Nanobody mutations against the S23 ribosomal protein

The target is the S23 ribosomal protein from Bacteroidota.

Target sequence: MTHNFKELKIWQLGLEIARLSYKVTRTFPDEEKYVLTSQIRRAAISIPSNIAEGSGRSTDSQFCHFLDISLGSSCELETQMILAFEFNYFDKTHFETFNELIGEFRRRTRSFKSKLQNQTR

Starting nanobody, numbered sequentially rather than by an antibody scheme: QVQLVETGGGLVQAGGSLRLSCAASGNIYRVLQRGWYRQAPGKQRELVAAILSTGSTSYADSVQGRFTISRDNAKNAVYLQMNSLTPEDTAVYFCNALGYESPGSLSLDDYWGQGTQVTVSS

Predicted starting complex, target first:
């Protein structure tokens, strides 16, 4: 099966999560610039980046490994966004949008990973 | 250029109803969320209701069960039905959308209307 990562819904969702994370962190306090702001942006970028890297690997098993890394980064990002929300750094509606995107991302990524694991390698 | 325009505000007696409408005059691309916020004199702007691209809705505790957000994607419109109004609902109501200004934009932003006054008399 040929994988063009730009056509994958999971990659597109990952980009959307990253864009939202960048928008949200623009208004964080300056003291977070090198702490929570930078950590959130790094984790957010990692989500679509690992999907893209995995799609470029030689085997579906390698692709699944990078999908696991992307899923892990989504958990790290969620933790950081929960903390930022509890500190009142950003709006509840943006947090609800983030939660919907993260949930959809994980559901689709796990489904896609399952399809890769069911194929002969 | 995107313009959000609220209509349907006004003066109403307590216990009454109003329906707010919000239309966009241009394109907002890949809208993730639409919402209604309100701001009473001397208070901070607060969320009233939101509807996500998935159709999921969210409400402030103070309006749950009384207000209903809905949308019509074909008309590029969002609505807020407000029932059982009380004087505490008096505020300027703002329409909001979270999305992109153009297909080539990489910047996700909030877009706001100018607001419509809702006044609930006792």

All structures and effects described here are computed predictions, and no binding was measured.

1. What does Y100I, in the nanobody's CDR3 loop, do to binding? Predicted affinity decreases sharply. Tyr100 hydrogen-bonds to target Glu16 and rests against both Glu16 and Arg19, whereas the isoleucine variant cannot be placed reliably on the target. Losing the hydroxyl and broad ring may remove support that the starting pose needs. The starting nanobody remains the working design.

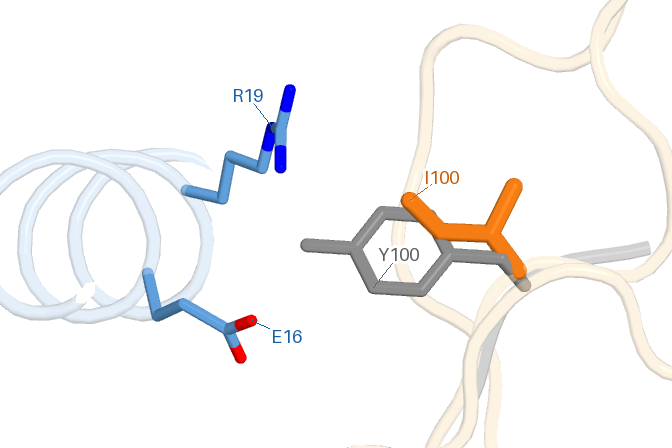
Y100I near target Glu16 and Arg19, with the old side chain gray, the new one orange and target residues blue. These views use one predicted model apiece and draw its polar contacts as dashes; only those that persist from model to model count as bonds in the text.

2. How do R30W in CDR1 and A50T in CDR2 fare together? The modelled interaction gets weaker, and both are dropped. Binder Arg30 forms a salt bridge with target Glu16, while binder Ala50 only grazes target Thr93. The variant has no dependable pose. Tryptophan cannot replace the salt bridge, but either mutation could be responsible.

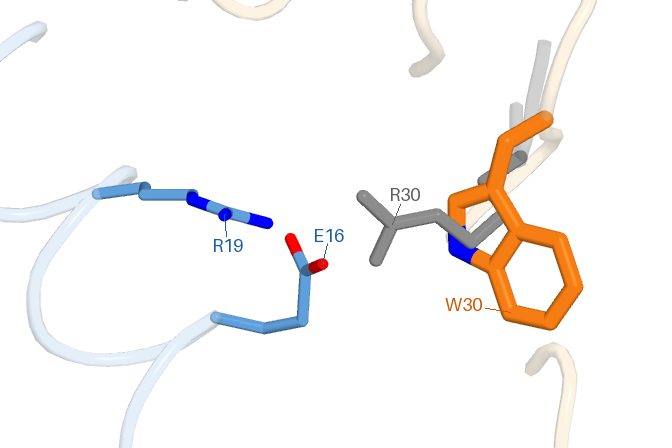
R30W beside target Glu16 and Arg19.

3. What follows from pairing Q33L in CDR1 with L108E in CDR3? The pair is predicted to weaken binding greatly and is discarded. Binder Gln33 and Leu108 lie against target Thr93 and Leu20, respectively, and their replacements' contacts are uncertain. Putting a charge against a hydrophobic leucine may be costly, though this round does not isolate that effect.

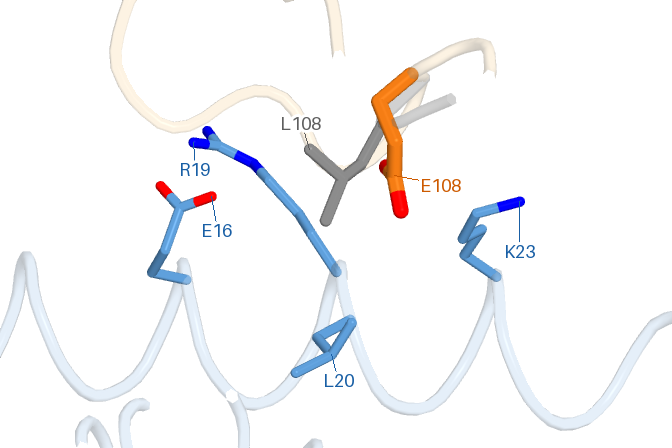
L108E, overlaid on the earlier pose, with target Glu16, Arg19, Leu20 and Lys23.

4. What happens with R30E in CDR1 and S58N in CDR2? Predicted affinity falls steeply, so neither is kept. No trustworthy pose emerges. Glutamate could turn the salt bridge with target Glu16 into repulsion, despite target Arg19 nearby, and asparagine might disturb the hydrogen bond from binder Ser58 to target Glu96.

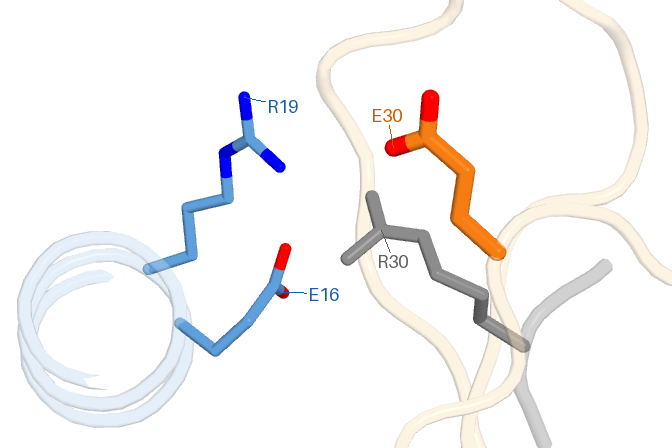
R30E with target Glu16 and Arg19.

5. How does the interface respond to Q33R in CDR1 and L52I in CDR2? The modelled interaction gets much stronger, and both enter the working design. Where Gln33 touched target Thr93, Arg33 hydrogen-bonds to target Thr97 and forms a salt bridge with Glu100. Binder residue 52 moves from target Thr97 and Glu100 to Glu100, Leu101 and Glu104. The pose shifts: framework Tyr37 trades hydrogen bonds to target Asp91 and Thr93 for one to Glu96, and binder Thr54 gains one to target Glu104. A long, positive side chain plausibly suits this acidic helical face, although the two mutations' contributions cannot be separated here.

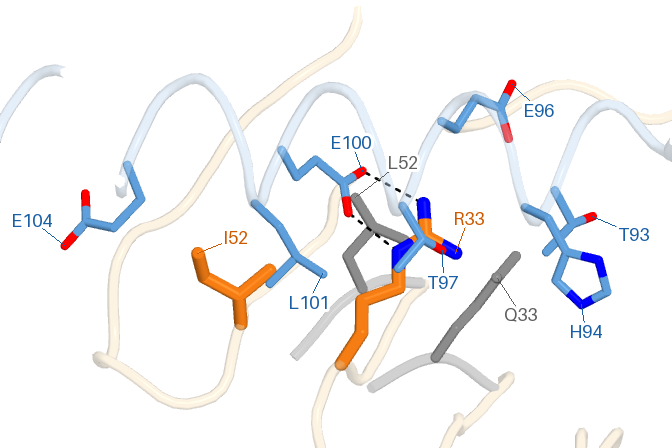
Q33R and L52I among target residues including Thr93, Thr97, Glu100, Leu101 and Glu104.

6. What comes of the neighboring CDR1 mutations L32I and R33A? Predicted affinity decreases greatly, and the pair is rejected. Ile32, like the leucine before it, contacts target Glu16 and Leu101. Ala33 only brushes target Thr97, giving up the hydrogen bond there and the salt bridge to Glu100. Binder Tyr37 and Ser56 also lose hydrogen bonds. These contacts point to the missing arginine as the likelier cause.

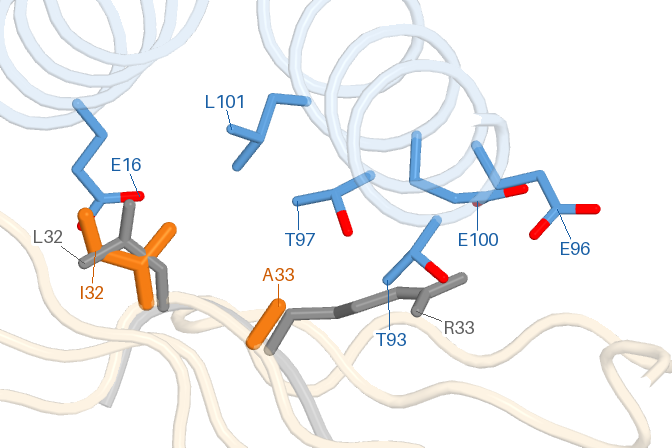
R33A and L32I with target residues including Glu16, Thr97, Glu100 and Leu101.

7. What does L32I do alone? It is predicted to strengthen binding and is carried forward. Ile32 keeps its contact with target Glu16 but not Leu101, while binder Tyr100 gains a hydrogen bond to target Arg19. Isoleucine's different branching may subtly reposition the loops. The result also attributes the previous round's loss to R33A.

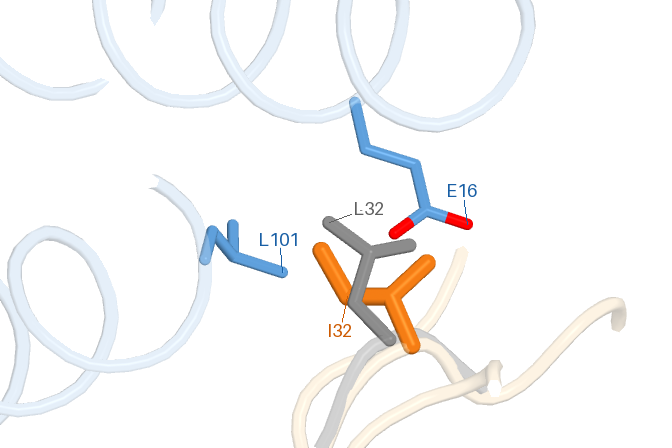
L32I alongside target Glu16 and Leu101.

8. What is the effect of R30H in CDR1 with S58T in CDR2? Predicted affinity increases, and both join the working design. Arg30, by now without its salt bridge, sits near the similarly charged target Arg19, whereas His30 makes no lasting contact. Thr58 rests against target Glu100, which serine scarcely reached. Less repulsion, threonine's extra methyl group or both may help. Binder Ile32 also regains target Leu101, although binder Tyr100 loses its hydrogen bond and Leu108 leaves target Leu20.

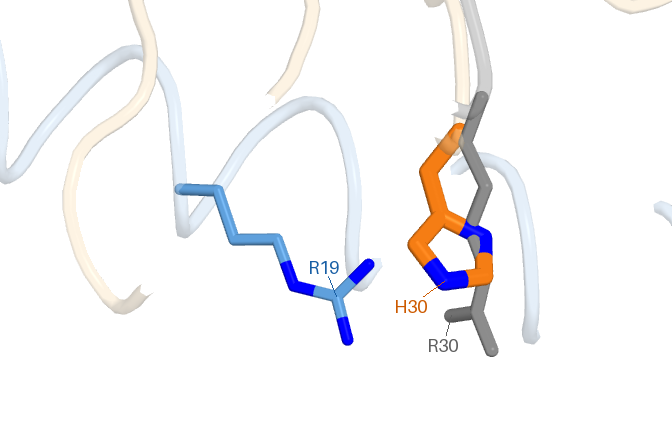
R30H near target Arg19.

9. Where do R33L in CDR1 and L108Q in CDR3 lead? The modelled interaction gets far weaker, and neither is retained. The variant's placement is too uncertain to read. Leucine cannot reproduce Arg33's polar bonds to target Thr97 and Glu100, and glutamine may fit less well than Leu108 against target Lys23.

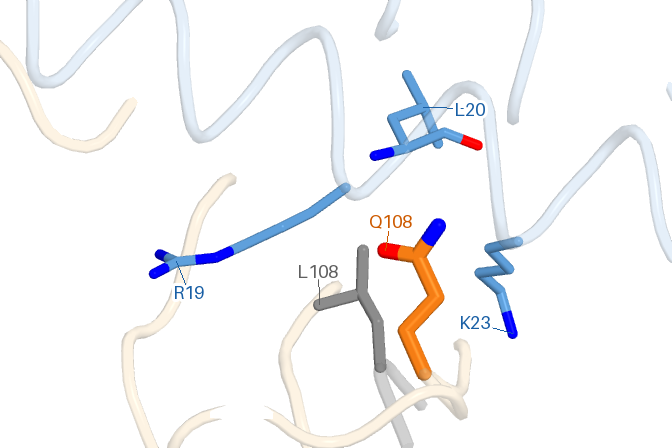
L108Q, superimposed on the earlier pose, with target Arg19, Leu20 and Lys23.

10. How does L108M in CDR3 fare alone? Predicted affinity decreases, so leucine stays. Met108 preserves the packing and backbone hydrogen bond with target Lys23 and also reaches target Arg19 and Leu20, while binder Tyr100 recovers its hydrogen bond. The contacts do not explain the loss: touching more of the target need not help.

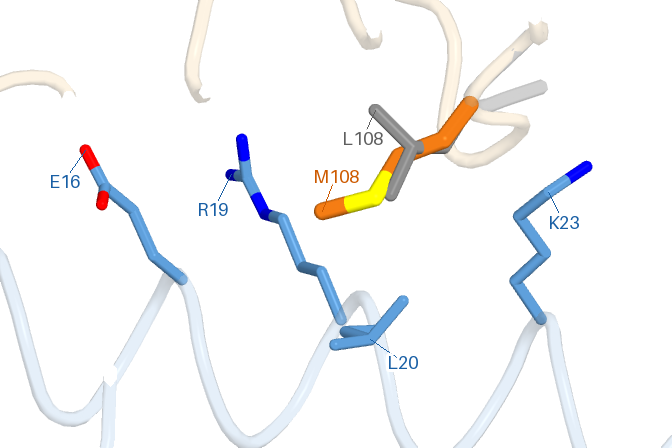
L108M beside target Glu16, Arg19, Leu20 and Lys23.

11. What do Y100E and L108P do together in CDR3? They are predicted to weaken binding and are set aside. The new glutamate forms a salt bridge with target Arg19, which Tyr100 only skims. Pro108 keeps the backbone hydrogen bond to target Lys23 and also touches Arg19, but binder Ser56 loses packing against target Glu104. Proline's rigidity or the cost of stripping water from glutamate might outweigh the new attraction.

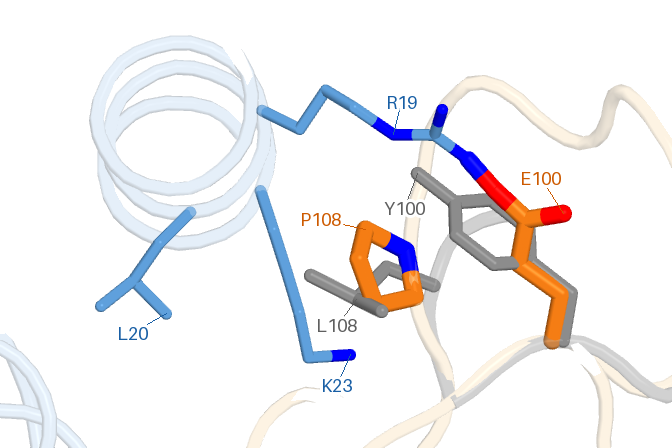
L108P and Y100E with target Arg19, Leu20 and Lys23.

12. What results from R33T in CDR1 plus L106I in CDR3? Predicted affinity drops markedly, and the working design stands. Thr33 still touches target Thr97 but lacks the hydrogen bond and the salt bridge to Glu100, and binder Tyr37 loses its bond to target Glu96. Binder residue 106 has no persistent contact in either form, so the shorter, uncharged residue 33 is the likelier cause.

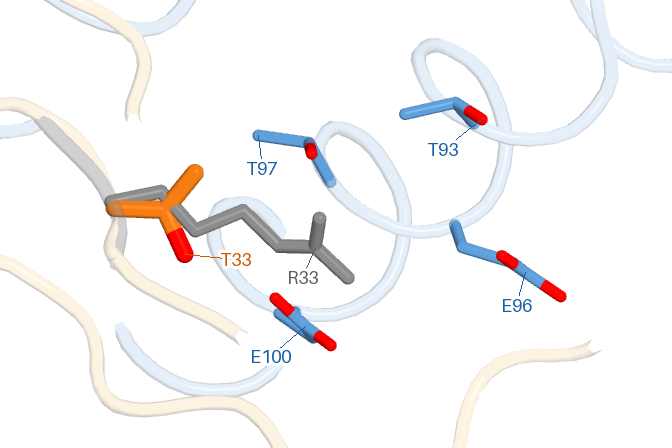
R33T near target Thr93, Glu96, Thr97 and Glu100.

13. How do Y100R and D109N in CDR3 affect binding? Predicted affinity is essentially unchanged, and they are not adopted. Arg100 leans on target Arg19 despite their like charges, and Asn109, like the aspartate, just grazes target Lys23. Added packing, including binder Leu108 against target Leu20, may offset the repulsion.

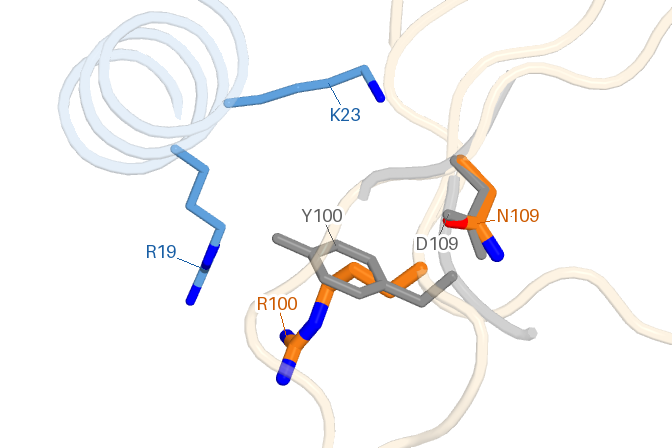
Y100R and D109N beside target Arg19 and Lys23.

14. What if D109N comes with E101G, also in CDR3? The modelled interaction gets much weaker, and both are dropped. The nanobody takes a different pose, and its residue 109 loses the faint contact with target Lys23. Binder residue 101 has no stable partner before or after. Since D109N was tolerated in the previous round, glycine may be loosening the loop, though it is untested alone.

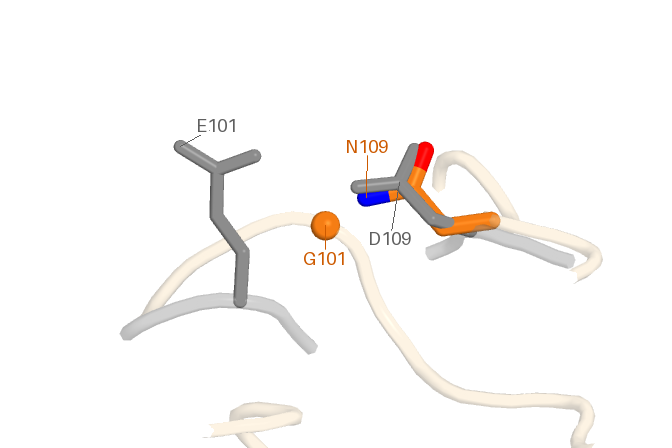
D109N and E101G, with the earlier binder overlaid on the variant's pose and no target residue close enough to draw.

15. What do I32D in CDR1 and S53R in CDR2 bring? Predicted affinity decreases steeply, and neither is kept. Arg53 replaces serine's hydrogen bond to target Glu16 with a salt bridge, but Asp32 loses isoleucine's contacts with target Glu16 and Leu101. Binder Thr54 and Trp112 also lose packing. Aspartate probably suits this acidic and hydrophobic spot poorly, although the bulky arginine could contribute.

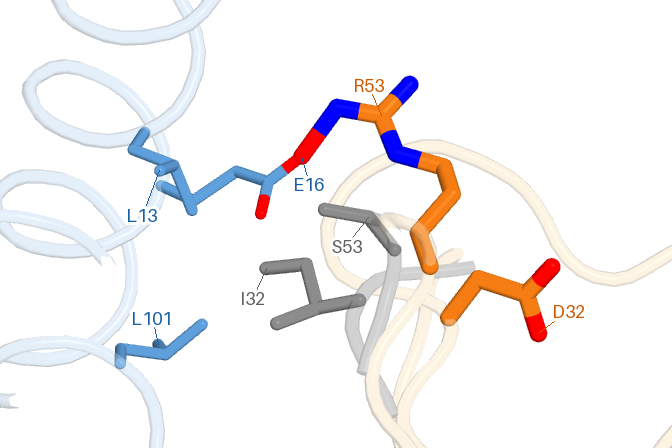
S53R and I32D with target Leu13, Glu16 and Leu101.

The best design overall comes from round 8 and carries R30H, L32I, Q33R, L52I and S58T. Its interface is confidently modelled, and its predicted binding is much stronger than at the start.

Final sequence: QVQLVETGGGLVQAGGSLRLSCAASGNIYHVIRRGWYRQAPGKQRELVAAIISTGSTTYADSVQGRFTISRDNAKNAVYLQMNSLTPEDTAVYFCNALGYESPGSLSLDDYWGQGTQVTVSS

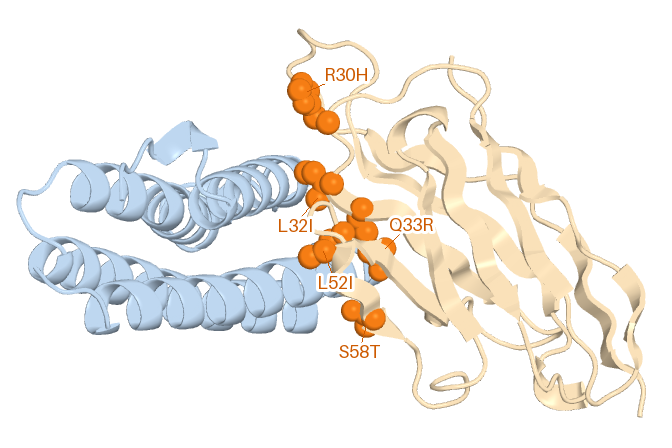
The final complex, with the target pale blue, the binder pale orange and side chains that differ from the start as orange spheres.

The predictions most clearly favor arginine at binder position 33, reaching target Thr97 and Glu100. Around it, they favor branched hydrophobic side chains at 32 and 52, against target Leu101, and histidine at 30 together with threonine at 58. The modelled interface also uses small hydroxyl-bearing residues at binder positions 53, 54 and 56 to bond with target Glu16 and Glu104, and framework Tyr37 to bond with target Glu96. Binder Leu98, Leu108 and the negatively charged Asp110 hold target Lys23.

The predictions disfavor shortening binder Arg33 or replacing Leu108 with methionine. Paired mutations also suggest avoiding aspartate at binder position 32 and glycine at 101, and show that a new salt bridge does not guarantee higher predicted affinity.